Side-chain changes in a nanobody modelled against a cyclophilin TM1367-like protein

Target, cyclophilin TM1367-like domain-containing protein (possibly one domain of it): MGKSIRIVSKGVVVEGRLNDSKTASEIEKLIPLVGRARTWGDEIYFPIPLDREIENGKETVEKGDIGYWPPGRALCLFFGPTPISAPGEIRPAGPVSVVGEMSGDLSALKNVKDGDEVKVEFAD

Starting nanobody, numbered sequentially along the chain: QVQLVEYGGGSVQAGGYLRLSCVASGSTDKILAMGWYRQAPGKERELVASIYGDGTTLYADSVKGRFTISRDNAKNTVYLQMNSLKPEDTAVYYCAALTFGPEIVIYWGQGTQVTVSS

Structure prediction before any mutation:
Amino acid sequence: MGKSIRIVSKGVVVEGRLNDSKTASEIEKLIPLVGRARTWGDEIYFPIPLDREIENGKETVEKGDIGYWPPGRALCLFFGPTPISAPGEIRPAGPVSVVGEMSGDLSALKNVKDGDEVKVEFAD
Amino acid sequence: QVQLVEYGGGSVQAGGYLRLSCVASGSTDKILAMGWYRQAPGKERELVASIYGDGTTLYADSVKGRFTISRDNAKNTVYLQMNSLKPEDTAVYYCAALTFGPEIVIYWGQGTQVTVSS
């Protein structure tokens, strides 16, 4: 069972949970993470200090998925369609390793803008 | 900055074939994937096919088995071989390049008309 986490930016707090993938276990060791948000449609991403190959790559994801995108060494937070998503799908820029999921009201993430600080920390 | 120029559009009878090409120039070292989208009148733009730097290809269900995407990395060119064309393939076809460094940016070509008559 993966660790509970919280994602915090600009007054937005979103609960999440890491899964038990190897990539998620490596990310767990790096928490707390701090970065500057980049937005791409209804996705927030930021680089993290991890250099790891794709694990069980997903070309589409579900709302709330947390992914790791190797080309950007980036943690990715998916809360709706990206600019290349077809109707009814959420499509990352390229295959991602799904490392966890967020829960609760994800619409609050729409308030996070490019350059806003994003923190990922453990939740009790 | 990436510029994209499409070639190869035109008119063809149902059952026919066309080959599209798209040449990329500019900051091409940042390109992660290239692909083709299409837009028919009154419809949203939709993915047709894409090809990533690692050779991974994706196809819309409506074109699987009929269309083939390929790439010539030395020429920064992507091709779409379109076989067994149907009237419903009629659309403007746009080349797209997905880039990263350090932002994700998508660049679009001007589009090329493909018309398939019954």

All structures and binding outcomes were computational predictions, and none was measured.

(1) The first candidate changed proline 102 to aspartate and isoleucine 104 to tyrosine, both in the nanobody's CDR3. The starting design, which served as the reference, could not be placed reliably on the target, so neither old residue had known partners. The calculation disfavored the pair. The candidate was also unplaced, and the two effects could not be separated.

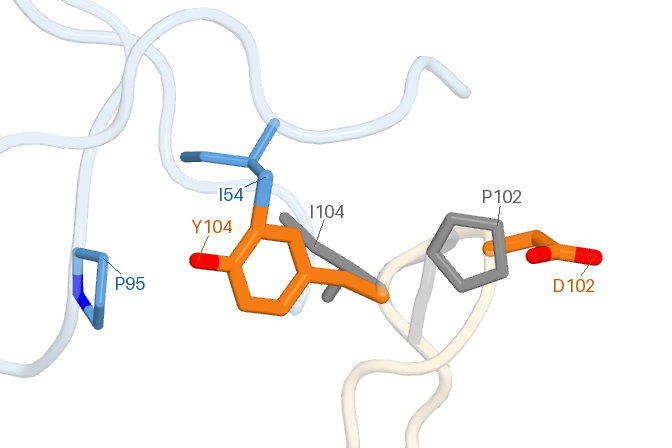
Proline 102 to aspartate and isoleucine 104 to tyrosine near target Ile54 and Pro95, with the old binder overlaid on the new pose (old side chains gray, new orange, target residues blue). Only one of the repeated predictions is pictured each time, with dashes for its possible hydrogen bonds; the text counts only contacts that most of the models share.

(2) In CDR2, tyrosine 52, which had no assignable contacts, was changed to arginine. This candidate was disfavored by the calculation. Its position on the target remained uncertain, leaving no structural explanation.

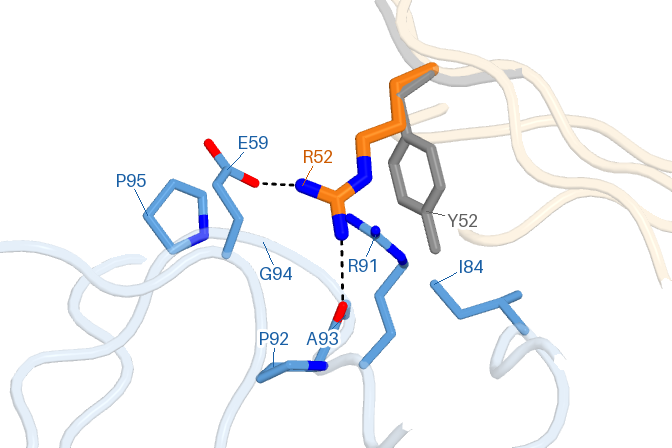
Tyrosine 52 to arginine near target Glu59, Ala93, Gly94 and Pro95, with the old binder overlaid on the new pose.

(3) Phenylalanine 100 to serine replaced a CDR3 ring of unknown partners with a small polar group. The calculation disfavored it. No dependable pose emerged, so a cost from lost hydrophobic surface was only a conjecture.

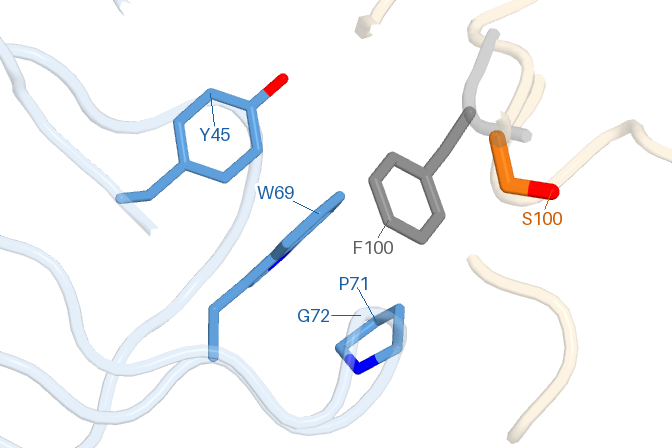
Phenylalanine 100 to serine, with target Tyr45, Trp69, Pro71 and Gly72.

(4) Leucine 32 in CDR1, likewise without defined contacts, was changed to histidine. The more polar residue was disfavored, and the complex stayed too uncertain to show why.

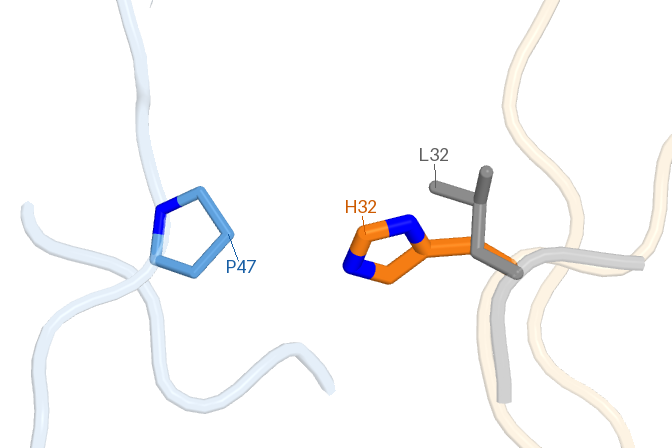
Leucine 32 to histidine near target Pro47, with the old binder overlaid on the new pose.

(5) Tyrosine 52 to leucine put an aliphatic side chain in place of the unplaced CDR2 ring. The calculation preferred the reference. Again there were no trustworthy contacts to interpret.

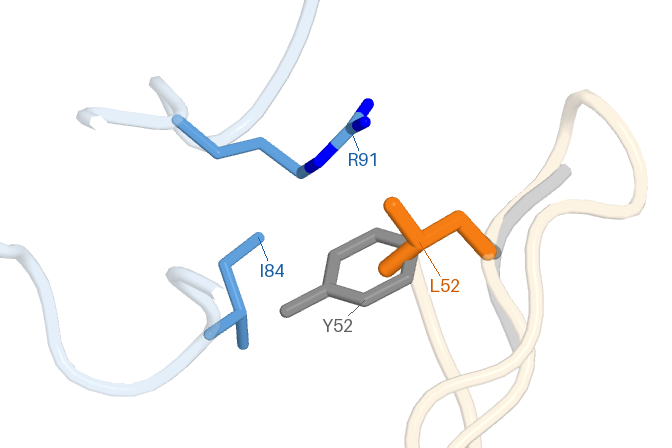
Tyrosine 52 to leucine near target Ile84 and Arg91, with the old binder overlaid on the new pose.

(6) Glutamate 103 to arginine reversed the charge of a CDR3 residue with no established partners. This change was favored by the calculation, and the candidate became the reference. The nanobody now had a defined pose, in which Arg103 formed a salt bridge with target Asp114 and packed against target Arg38. Pairing with Asp114, which a glutamate would repel, probably outweighed the nearby like charge. Arginines can also stack their flat guanidinium groups, which may have eased that approach.

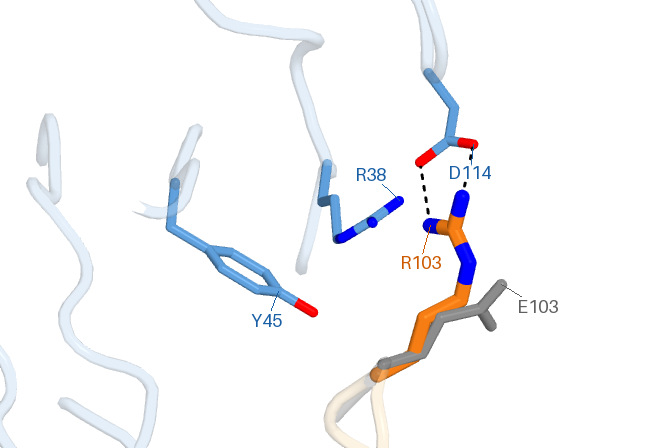
Glutamate 103 to arginine, with target Arg38, Tyr45 and Asp114.

(7) Isoleucine 104 was changed to threonine. In the reference, this CDR3 residue lay against target Trp40, Tyr45, Trp69 and Ala93, and its backbone hydrogen-bonded to Tyr45. The calculation strongly disfavored the candidate, and the defined pose was lost. Threonine keeps the β-branch but is smaller and polar, so it probably filled this largely aromatic site poorly.

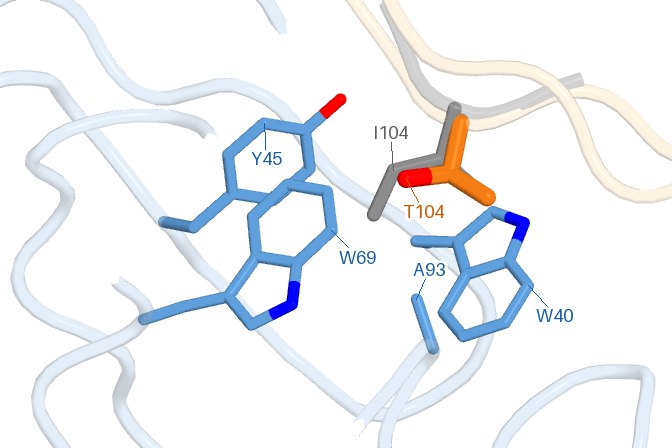
Isoleucine 104 to threonine, overlaid on the earlier pose, with target Trp40, Tyr45, Trp69 and Ala93.

(8) Tyrosine 52 to arginine was repeated, now with Arg103 present and the tyrosine resting on target Gly94. Strongly favored by the calculation, this candidate became the reference. Arg52 made a salt bridge with target Glu59 and packed on Pro95, suggesting that it supplied both a complementary charge and a useful aliphatic stem. The same change had been disfavored in candidate 2, so its benefit apparently depended on Arg103 first settling the pose.

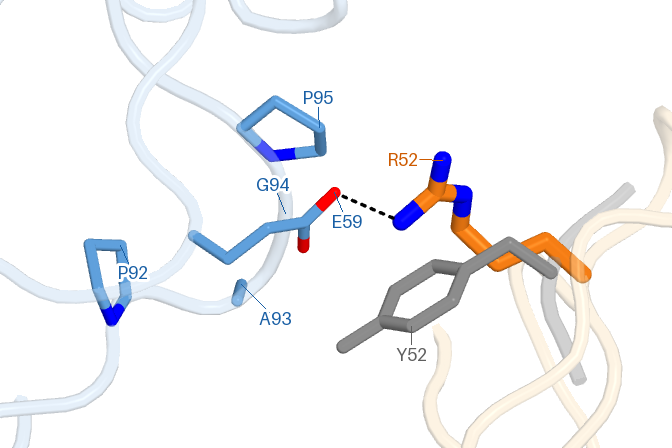
Tyrosine 52 to arginine, with target Glu59, Pro92, Ala93, Gly94 and Pro95.

(9) Leucine 58 to phenylalanine in CDR2 was combined with leucine 98 to tyrosine in CDR3. Leu58 had only grazed target Arg91, whereas Leu98 had packed against target Trp40 and Ala93. The pair was heavily disfavored, and the nanobody could no longer be placed with confidence. A ring may have crowded the site at position 98, but neither change was tested alone.

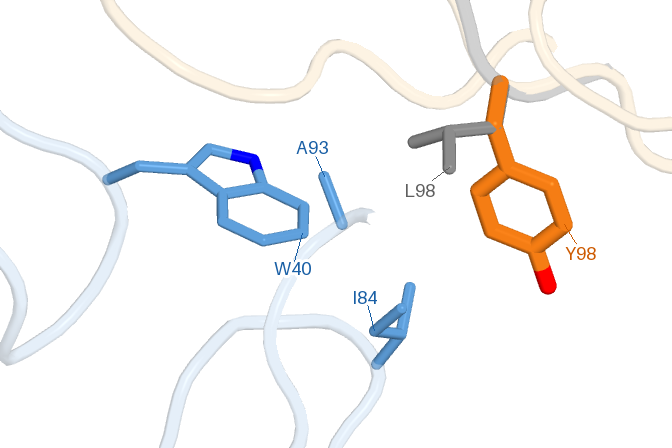
Leucine 98 to tyrosine, overlaid on the earlier pose, with target Trp40, Ile84 and Ala93.

(10) Phenylalanine 100 to tyrosine added a hydroxyl to a CDR3 ring that sat against target Trp69, Pro71 and Gly72. The calculation disfavored this by a wide margin. Tyr100 kept Trp69 and Pro71 but lost Gly72, while nanobody Leu58 gained packing on target Arg91. The hydroxyl may have displaced the ring or been buried without a partner. Together with the serine result, this suggested a preference for a nonpolar side chain.

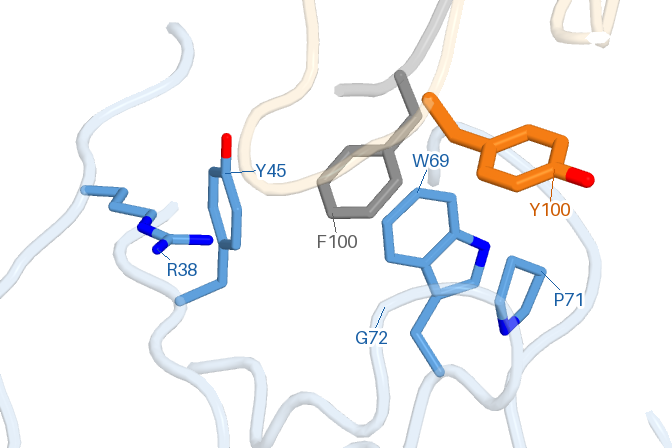
Phenylalanine 100 to tyrosine, with target Arg38, Tyr45, Trp69, Pro71 and Gly72.

(11) This candidate changed leucine 32 to isoleucine and arginine 52 back to tyrosine. Leu32 had touched target Trp69, and Arg52 had engaged target Glu59 and Pro95. The combination was strongly disfavored. Ile32 still met Trp69, while Tyr52 packed on Gly94 and hydrogen-bonded to the backbone of Ala93. Nanobody Glu44 and Leu58 also gained contacts with target Pro87 and Glu59, respectively. Given candidate 8, loss of the salt bridge was the likeliest cause, although the effect of Ile32 was not isolated.

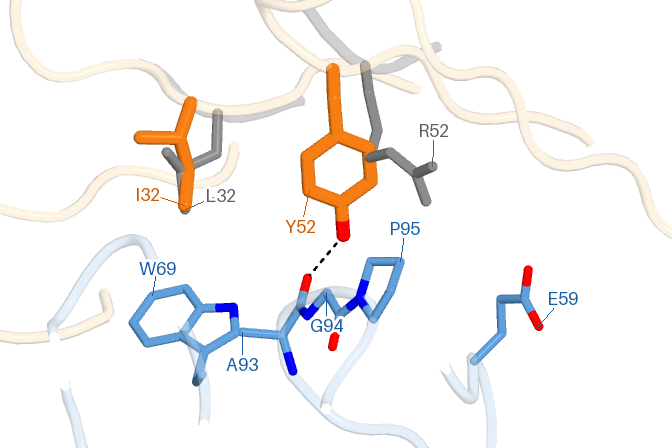
Arginine 52 to tyrosine and leucine 32 to isoleucine, with target Glu59, Trp69, Ala93, Gly94 and Pro95.

(12) Arginine 52 to phenylalanine was a single change to the CDR2 residue that paired with target Glu59 and lay on Pro95. The calculation strongly favored the reference. Phe52 packed on Gly94 and Pro95 but could form no salt bridge. Packing on this target loop therefore seemed a poor substitute for the charge pair.

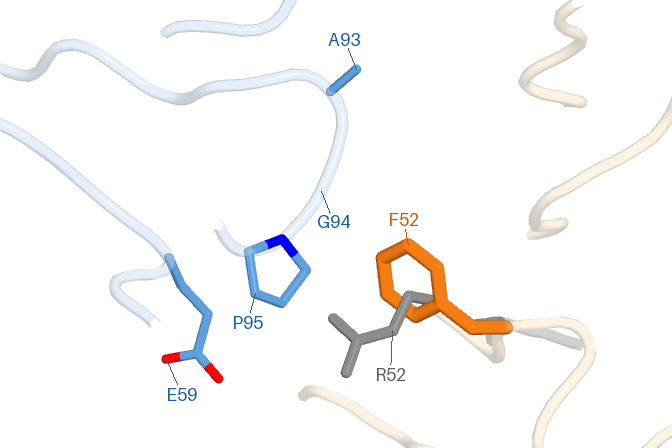
Arginine 52 to phenylalanine, with target Glu59, Ala93, Gly94 and Pro95.

(13) Proline 102 to aspartate was combined with isoleucine 104 to leucine in CDR3. Pro102 had made a backbone hydrogen bond to target Arg38. Ile104 had occupied the site formed by target Trp40, Tyr45, Trp69 and Ala93, with its backbone bonded to Tyr45. The calculation favored the pair, and both changes were carried into the new reference. All these contacts persisted, and nanobody Leu58 gained packing on target Arg91. Leucine may have fitted the site better, or aspartate may have suited the positive charge of Arg38, though no salt bridge appeared. Neither change could be credited alone. Asp102 had also been part of disfavored candidate 1, but with Tyr104 and without Arg52 or Arg103.

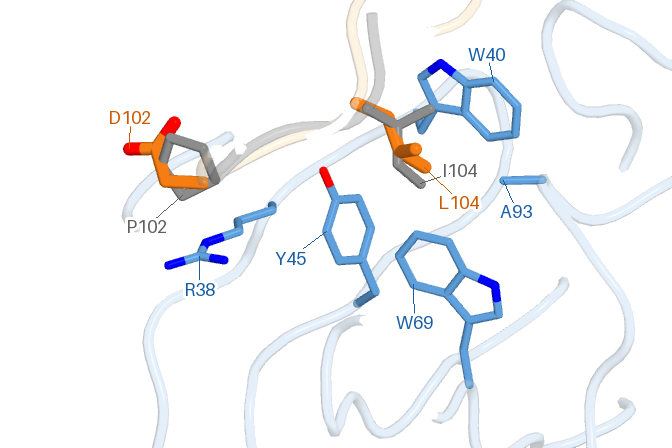
Proline 102 to aspartate and isoleucine 104 to leucine, with target Arg38, Trp40, Tyr45, Trp69 and Ala93.

(14) Leucine 58 to valine shortened the CDR2 side chain that packed on target Arg91. The change was disfavored by the calculation. Val58 still touched Arg91, so the contacts did not explain the result, although a shorter side chain might cover less of the arginine.

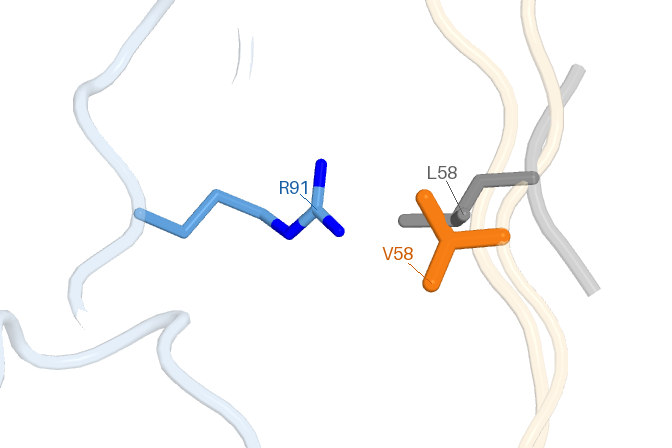
Leucine 58 to valine, with target Arg91.

(15) Isoleucine 106, a CDR3 residue in contact with target Trp40, was changed to methionine. The calculation was essentially indifferent, and the reference was retained. Met106 packed on target Ile84 instead, apparently trading one hydrophobic contact for another of similar value.

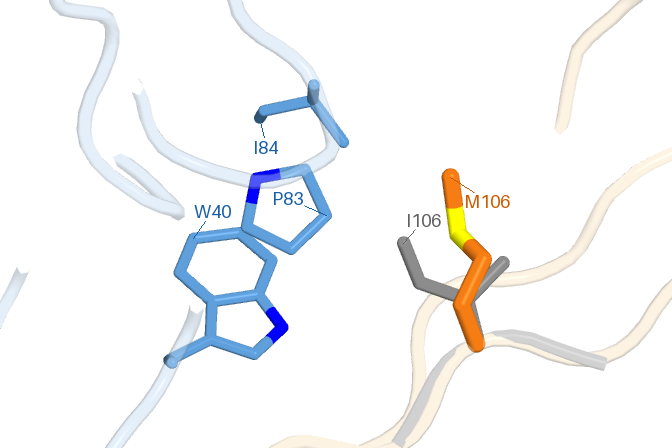
Isoleucine 106 to methionine, with target Trp40, Pro83 and Ile84.

(16) Threonine 56 in CDR2, which had no consistent contact with the target, was changed to lysine. This was neither favored nor disfavored to any clear degree, and the reference stood. Lys56 reached target Glu59 but made no salt bridge. It may have added little because nanobody Arg52 already paired with that carboxylate.

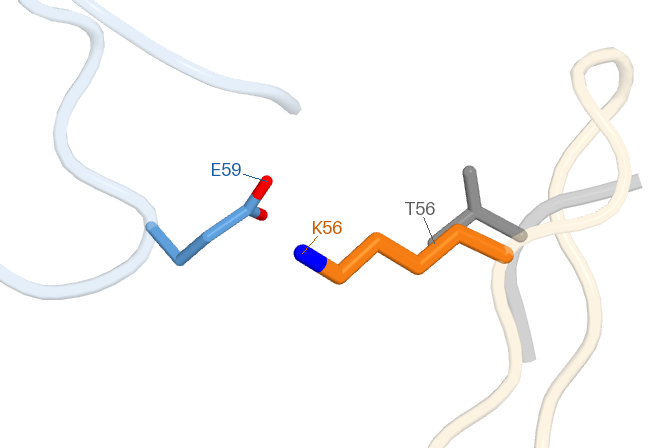
Threonine 56 to lysine, with target Glu59.

The best design overall was candidate 13, which carried Arg52, Asp102, Arg103 and Leu104. The calculation strongly favored it over the starting nanobody, and its interface was predicted with confidence.

Final nanobody: QVQLVEYGGGSVQAGGYLRLSCVASGSTDKILAMGWYRQAPGKERELVASIRGDGTTLYADSVKGRFTISRDNAKNTVYLQMNSLKPEDTAVYYCAALTFGDRLVIYWGQGTQVTVSS

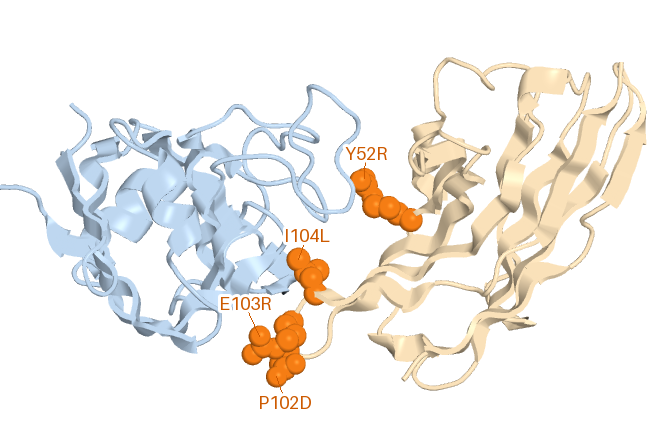
The final complex, with the target pale blue, the nanobody pale orange and the side chains that differ from the start as orange spheres.

The predictions favored a binder with a hydrophobic center and complementary charges on either side. At the center, nanobody Leu104 lay among target Trp40, Tyr45, Trp69 and Ala93 and hydrogen-bonded through its backbone to Tyr45. Around it, Phe100 met target Trp69 and Gly72, Leu32 met Trp69, Leu98 met Trp40 and Ala93, and Ile106 met Trp40. Nanobody Arg103 paired with target Asp114 and appeared to establish the pose, after which Arg52 paired with target Glu59 and brought a large predicted gain. Leu58 on target Arg91 and the backbone of Asp102 at target Arg38 completed the interface.

The calculation thus favored arginine at 52 and 103, a large aliphatic residue at 104, phenylalanine at 100 and leucine at 58. It argued against aromatic rings in place of Arg52, glutamate at 103, threonine at 104, tyrosine or serine at 100 and valine at 58. Histidine at 32 and rings introduced together at 58 and 98 were also disfavored, with less clear causes, while methionine at 106 and lysine at 56 were tolerated without predicted benefit.